A tyrosine on one of the target's helices marked this binding site, beside a stretch of hydrophobic side chains running onto a β-sheet. The target was an NAD(P)H-dependent FMN reductase from Bacteroidota, and its partner a 63-residue minibinder. All structures and outcomes here were computed, and none was confirmed by experiment.

Target sequence: MPSTKILAITGSTRSNSSNFKILQYISNHLKAEFEVEIFENIASLPHFNPDLDTENPPQEIISFRNKIEQSDGVLICTPEYVFSLPGSLKNALEWCVSTTIFSDKKTGLITASASGEMGHEQLLLIMKTLEARFDDRTQFLI

Starting binder: HKIKKKKKKKNAKKADDDDDDDFIIEILESNDDFQDELMIMILDLFDMNGEDIKEKIAALRRR

The binder's first helix lay against target S18, K21, I22 and that tyrosine, Y25. Its second helix reached across to the sheet, and its third touched target L30. Each step made substitutions in the working design, the best binder so far.

## Step 1: A12I

Binder A12, in a loop, only grazed target S115. The prediction for A12I showed no real change from the starting design, which was retained. Isoleucine found no lasting partner, so its extra hydrophobic surface apparently went unused.

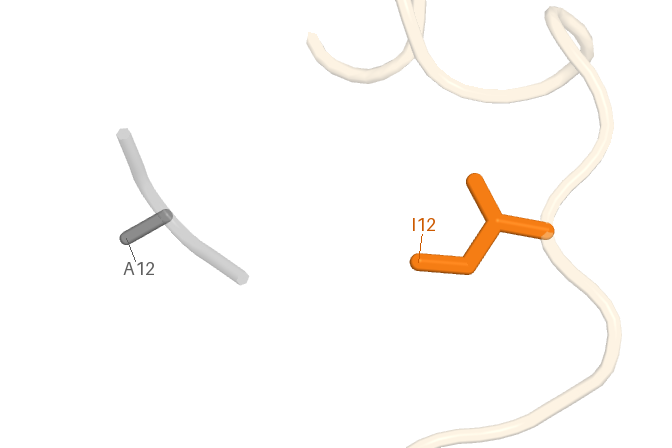
A12I, with the old binder overlaid on the new pose, the old side chain gray and the new orange; target residues, blue elsewhere, are too distant to appear. In every panel, a dashed line is a polar contact in that particular model; the text goes by what most predictions agree on, which may be fewer bonds.

## Step 2: D44S

On the second helix, binder D44 rested against target R137. In the presence of D44S, predicted binding appeared enhanced, and the substitution was kept. Serine added a hydrogen bond to R137. That bond did not persist in later models, so its small size may have mattered too.

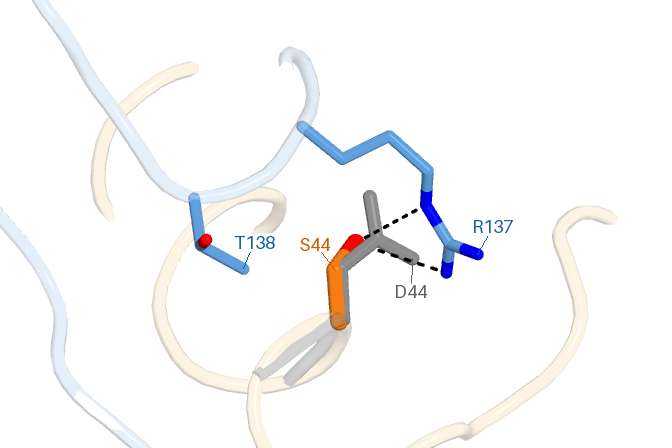
D44S beside target R137 and T138.

## Step 3: D20I

Binder loop residue D20 touched target A114. For D20I, the model expected binding to hold, and aspartate stayed. Isoleucine also reached target S113, but binder M39 lost contact with target Y25 and L30, perhaps offsetting the gain.

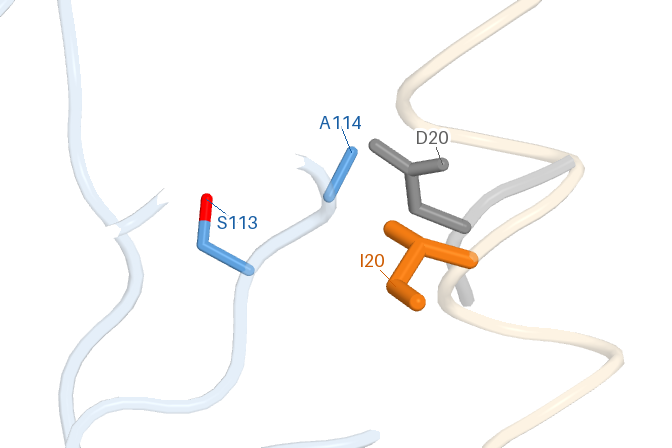
D20I beside target S113 and A114.

## Step 4: M39F/L45M

On the second helix, binder M39 met target Y25, H29 and L30, while L45 met target K106, T107 and T138. Introduced together, M39F/L45M produced a large gain in predicted binding and entered the working design.

F39 kept the same partners, plausibly covering them better with its rigid ring. M45 traded target K106 for G73 and G108, where the absence of side chains may leave room for a flexible methionine. Neither substitution was tested separately, so their shares of the gain remained unknown.

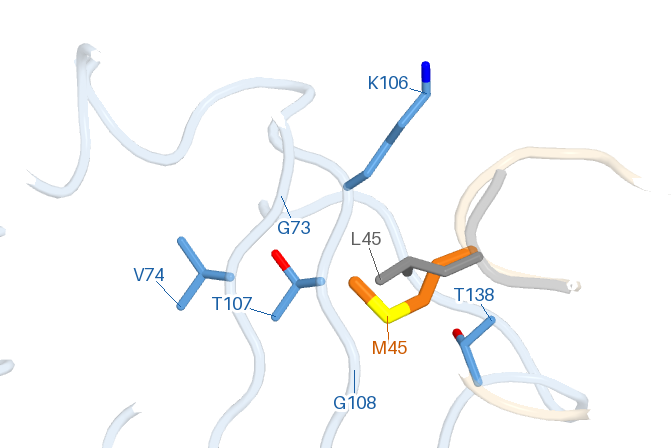
L45M among target G73, K106, T107, G108 and T138.

## Step 5: K6F

Binder loop residue K6 had no stable contact with the target. Taken alone, K6F was predicted to bind about as tightly as the working design and was set aside. The phenylalanine likewise found nothing to settle against.

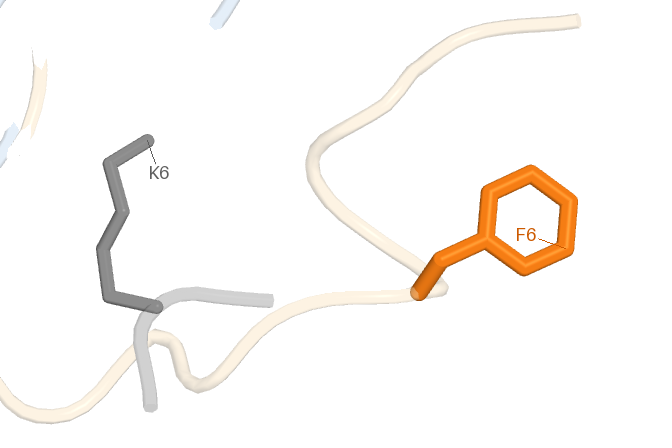
K6F, with the old binder overlaid on the new pose and no target residue near enough to draw.

## Step 6: L43I/S44W

Binder L43 touched target F34, and its helical neighbour S44 touched target R137. With L43I/S44W in place, the modelled binder held on far more loosely, and both were dropped. W44 still met R137, but I43 lost F34, and binder K56 lost a salt bridge to target E33. Isoleucine branches close to the backbone and may have lacked the reach, though tryptophan's bulk could also have hurt.

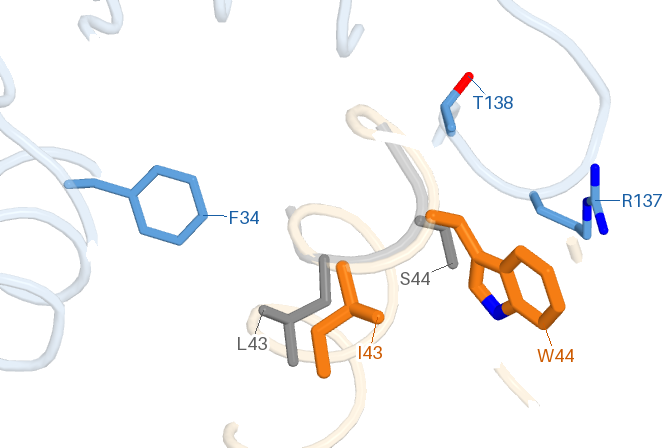
L43I/S44W with target F34, R137 and T138.

## Step 7: L28I/M41T

Binder L28, on the first helix, sat among target K21, I22 and Y25; binder M41, on the second, covered target G108, I110 and T138. The pair registered as a predicted regression and was discarded. I28 lost K21 and T41 lost G108, suggesting that these β-branched side chains filled their spaces less completely.

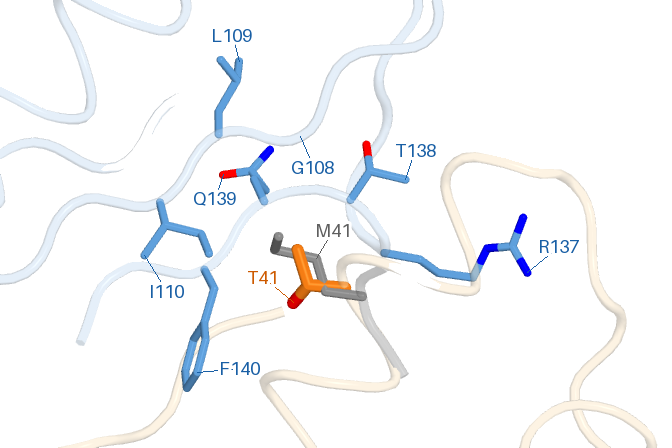
M41T facing target G108, I110 and T138.

## Step 8: E37N

Binder E37 leaned from the second helix onto target F140. With E37N present, computed binding appeared unaffected, so glutamate remained. Asparagine kept the contact, which probably did not depend on charge.

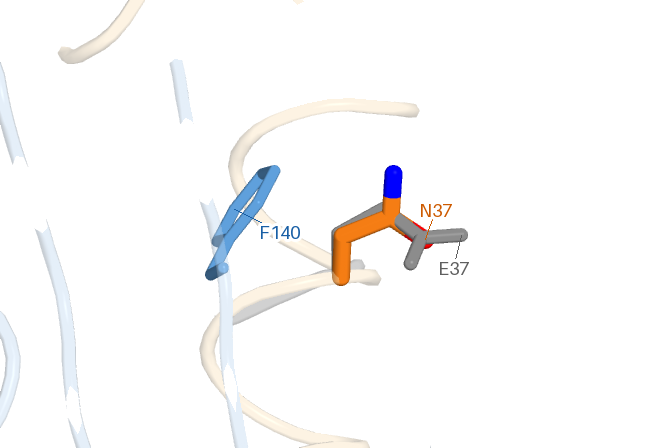
E37N beside target F140.

## Step 9: K5R/K6F/M41L/L43F

Binder K5 and K6 had no regular partners; M41 touched target G108, I110 and T138, and L43 touched target F34. For this combination, the model expected binding to rise, and all four were carried forward.

R5 formed a salt bridge with target E117, and F6 now reached target F140. L41 exchanged target G108 for Q139, while F43 spanned target L30 and F34, a hydrophobic patch likely suited to a broad ring. K6F alone had been neutral, so the gain presumably required at least one of the others.

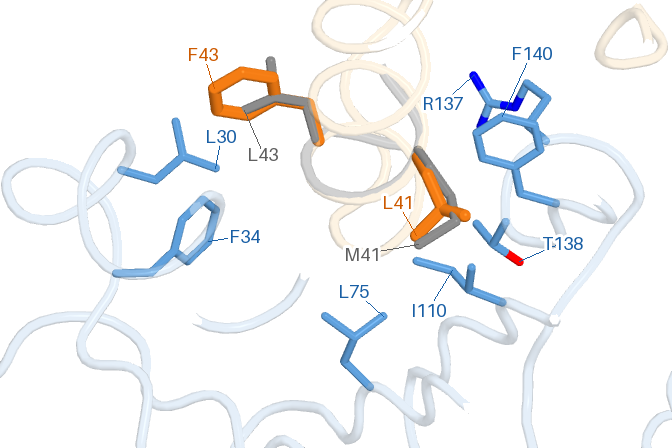
M41L/L43F with target L30, F34, I110 and T138.

## Step 10: A15V

Binder loop residue A15 brushed target V82. Introducing A15V produced no net change in predicted binding, and it was not kept. Valine made no persistent contact, suggesting that this position contributed little.

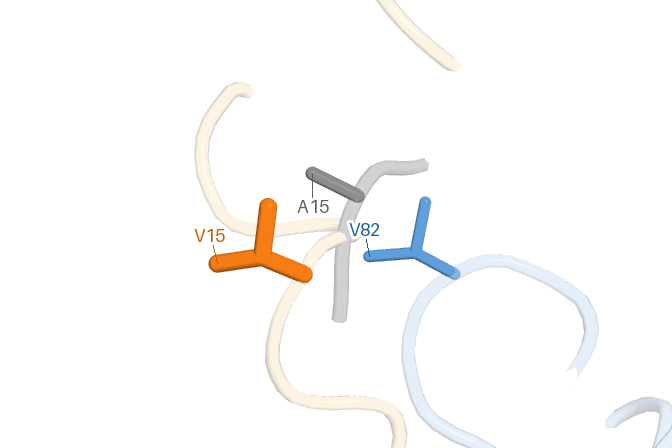
A15V near target V82.

## Step 11: H1R/I24E/L41T/D47S

Binder H1 skimmed target D136, and I24, on the first helix, nestled against target S18, I22 and A112. Binder L41 covered target I110, T138 and Q139, while loop residue D47 paired with target R133. The variant was predicted to bind far less tightly and was rejected.

R1 and E24 held no contacts, T41 lost Q139, and S47 gave up the salt bridge. Putting a charge into the largely hydrophobic seat of I24 was a plausible cost, though inseparable from the others.

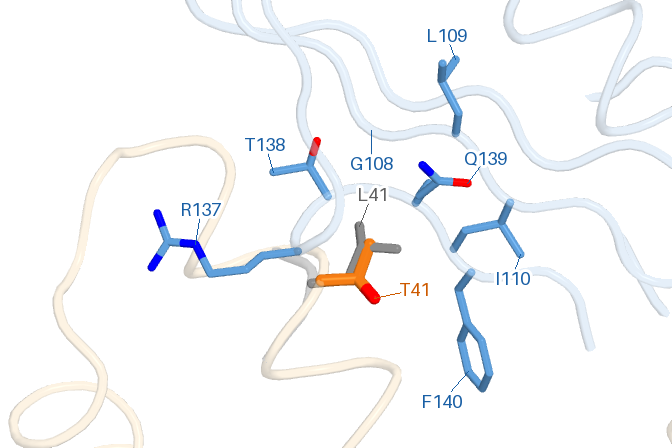
L41T facing target I110, T138 and Q139.

## Step 12: D16P/D17A/F43I/R63L

In the binder's long loop, D16 grazed target R14 and Y81, and D17 lay near the similarly charged target E80. Binder F43 covered target L30 and F34, while terminal R63 bonded to the backbone of target H29 and paired with target E33. Once substituted, the binder was expected to bind far more loosely, so the working design stood.

None of the new residues kept a contact. Any relief of repulsion at position 17 was apparently outweighed, and isoleucine at 43 again failed to engage.

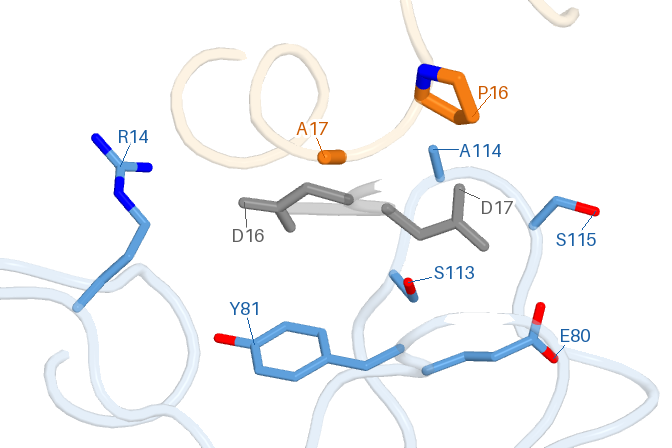
D16P/D17A near target R14, E80 and Y81.

## Step 13: L28F

Binder L28 still touched target K21, I22 and Y25. L28F came out as a regression in predicted binding, and leucine stayed. The ring retained only Y25. Together with step 7, this suggested that the spot favored leucine's shape over hydrophobicity alone.

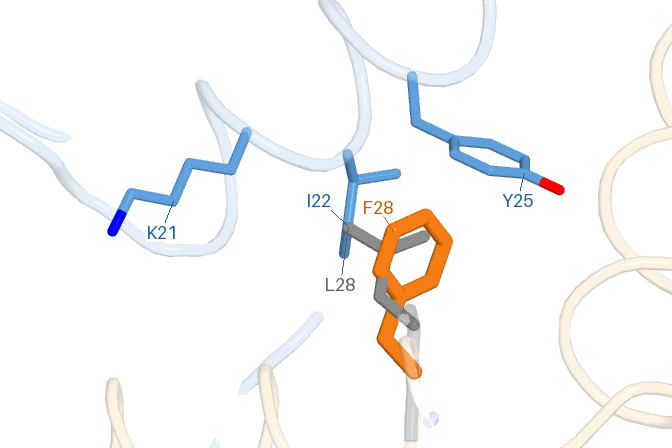
L28F with target K21, I22 and Y25.

## Step 14: D17M/D21S/Q35I/F39I

Binder D17 lay near target E80, and D21, on the first helix, hydrogen-bonded to target S18. On the second, Q35 hydrogen-bonded to target Y25, and F39 covered target Y25, H29 and L30. With these substitutions, modelled binding appeared greatly diminished, and none was kept.

M17 reached target R14, but S21 scarcely met S18, I35 touched Y25 without a hydrogen bond, and I39 disengaged. Losing both polar anchoring and ring packing probably explained the decline.

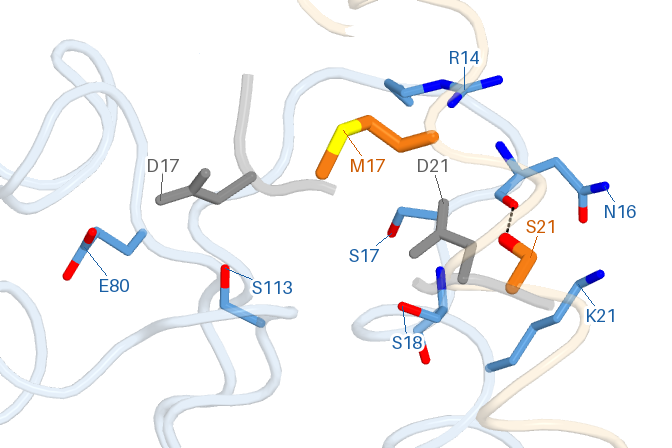
D17M/D21S near target R14, S18 and E80.

## Step 15: D19Q/A59E

Neither binder D19, in the loop, nor A59, on the third helix, engaged the target. For D19Q/A59E, the model expected binding to hold, leaving the working design unchanged. Both replacements also stayed free. Binder R63 lost its hydrogen bond to target H29, apparently at little cost.

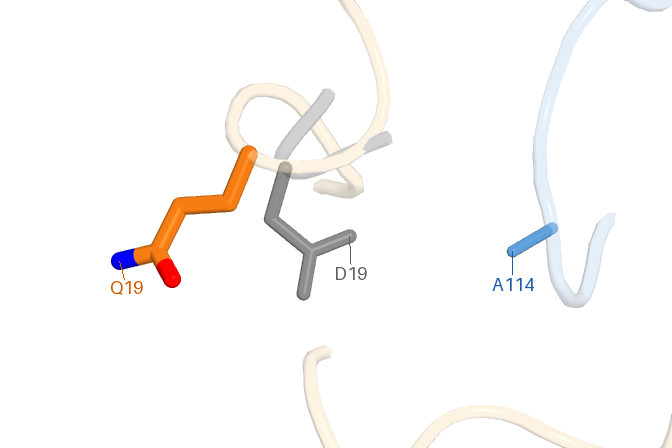
D19Q near target A114.

## Step 16: L60R/R63F

Binder L60 rested on target L30, while R63 linked to target H29 and E33. Introduced into the working design, L60R/R63F produced a predicted loss in binding and was dropped. R60 took over both polar links, but no longer touched L30, and F63 found no partner. Relocating the arginine seemingly could not replace the hydrophobic contact.

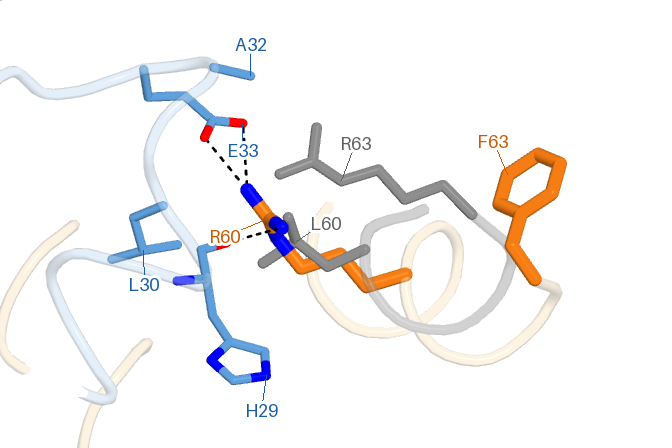
L60R/R63F with target H29, L30 and E33.

## Step 17: K8L/D33E

Binder K8, in the loop, and D33, on the second helix, lacked stable contacts. The variant was expected to bind about as tightly as the working design and was not adopted. Neither new side chain engaged the target, which probably explained the result.

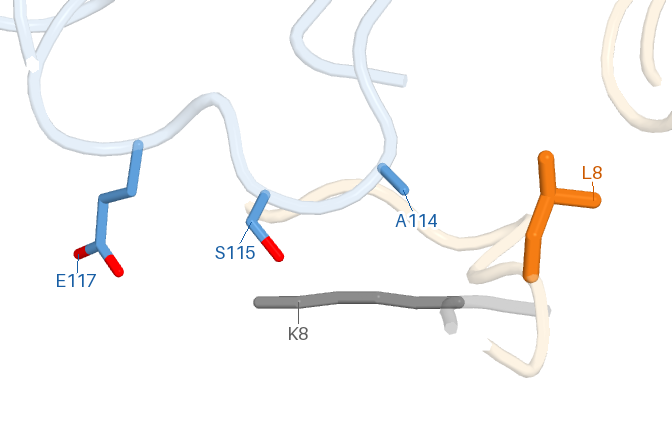
K8L near target A114, S115 and E117.

## The final design

The best design came from step 9. It carried K5R/K6F/M39F/M41L/L43F/D44S/L45M and was predicted to bind far better than the start, with a confidently modelled interface.

Final binder: HKIKRFKKKKNAKKADDDDDDDFIIEILESNDDFQDELFILIFSMFDMNGEDIKEKIAALRRR

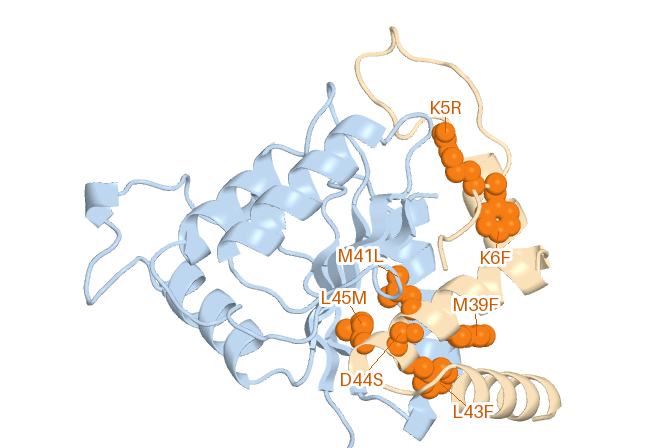
The final complex, with the target pale blue, the binder pale orange and side chains that differ from the start as orange spheres.

## What the target wanted

The predictions favored a hydrophobic face on the binder's second helix: phenylalanines at 39 and 43 over target Y25, H29, L30 and F34, with leucine at 41 and methionine at 45 against the sheet. These arrived in groups, so individual credit remained uncertain. Binder F34, L38, I42 and F46 completed that face but were never varied. At 44, serine was preferred to aspartate, the only gain isolated to one substitution.

Around this core, the favored designs kept aliphatic side chains at binder I24, L28 and L60. Polar links lined the edge, from binder D21, Q35, D47, R63 and R5 to target S18, Y25, R133, E33 and E117, respectively.

The predictions argued against phenylalanine at binder position 28. On evidence from combined substitutions, they also disfavored β-branched residues at 28, 39, 41 and 43, charge at 24 or 60, tryptophan at 44, and stripping away the polar links. Single hydrophobic substitutions in the long loop brought no predicted benefit.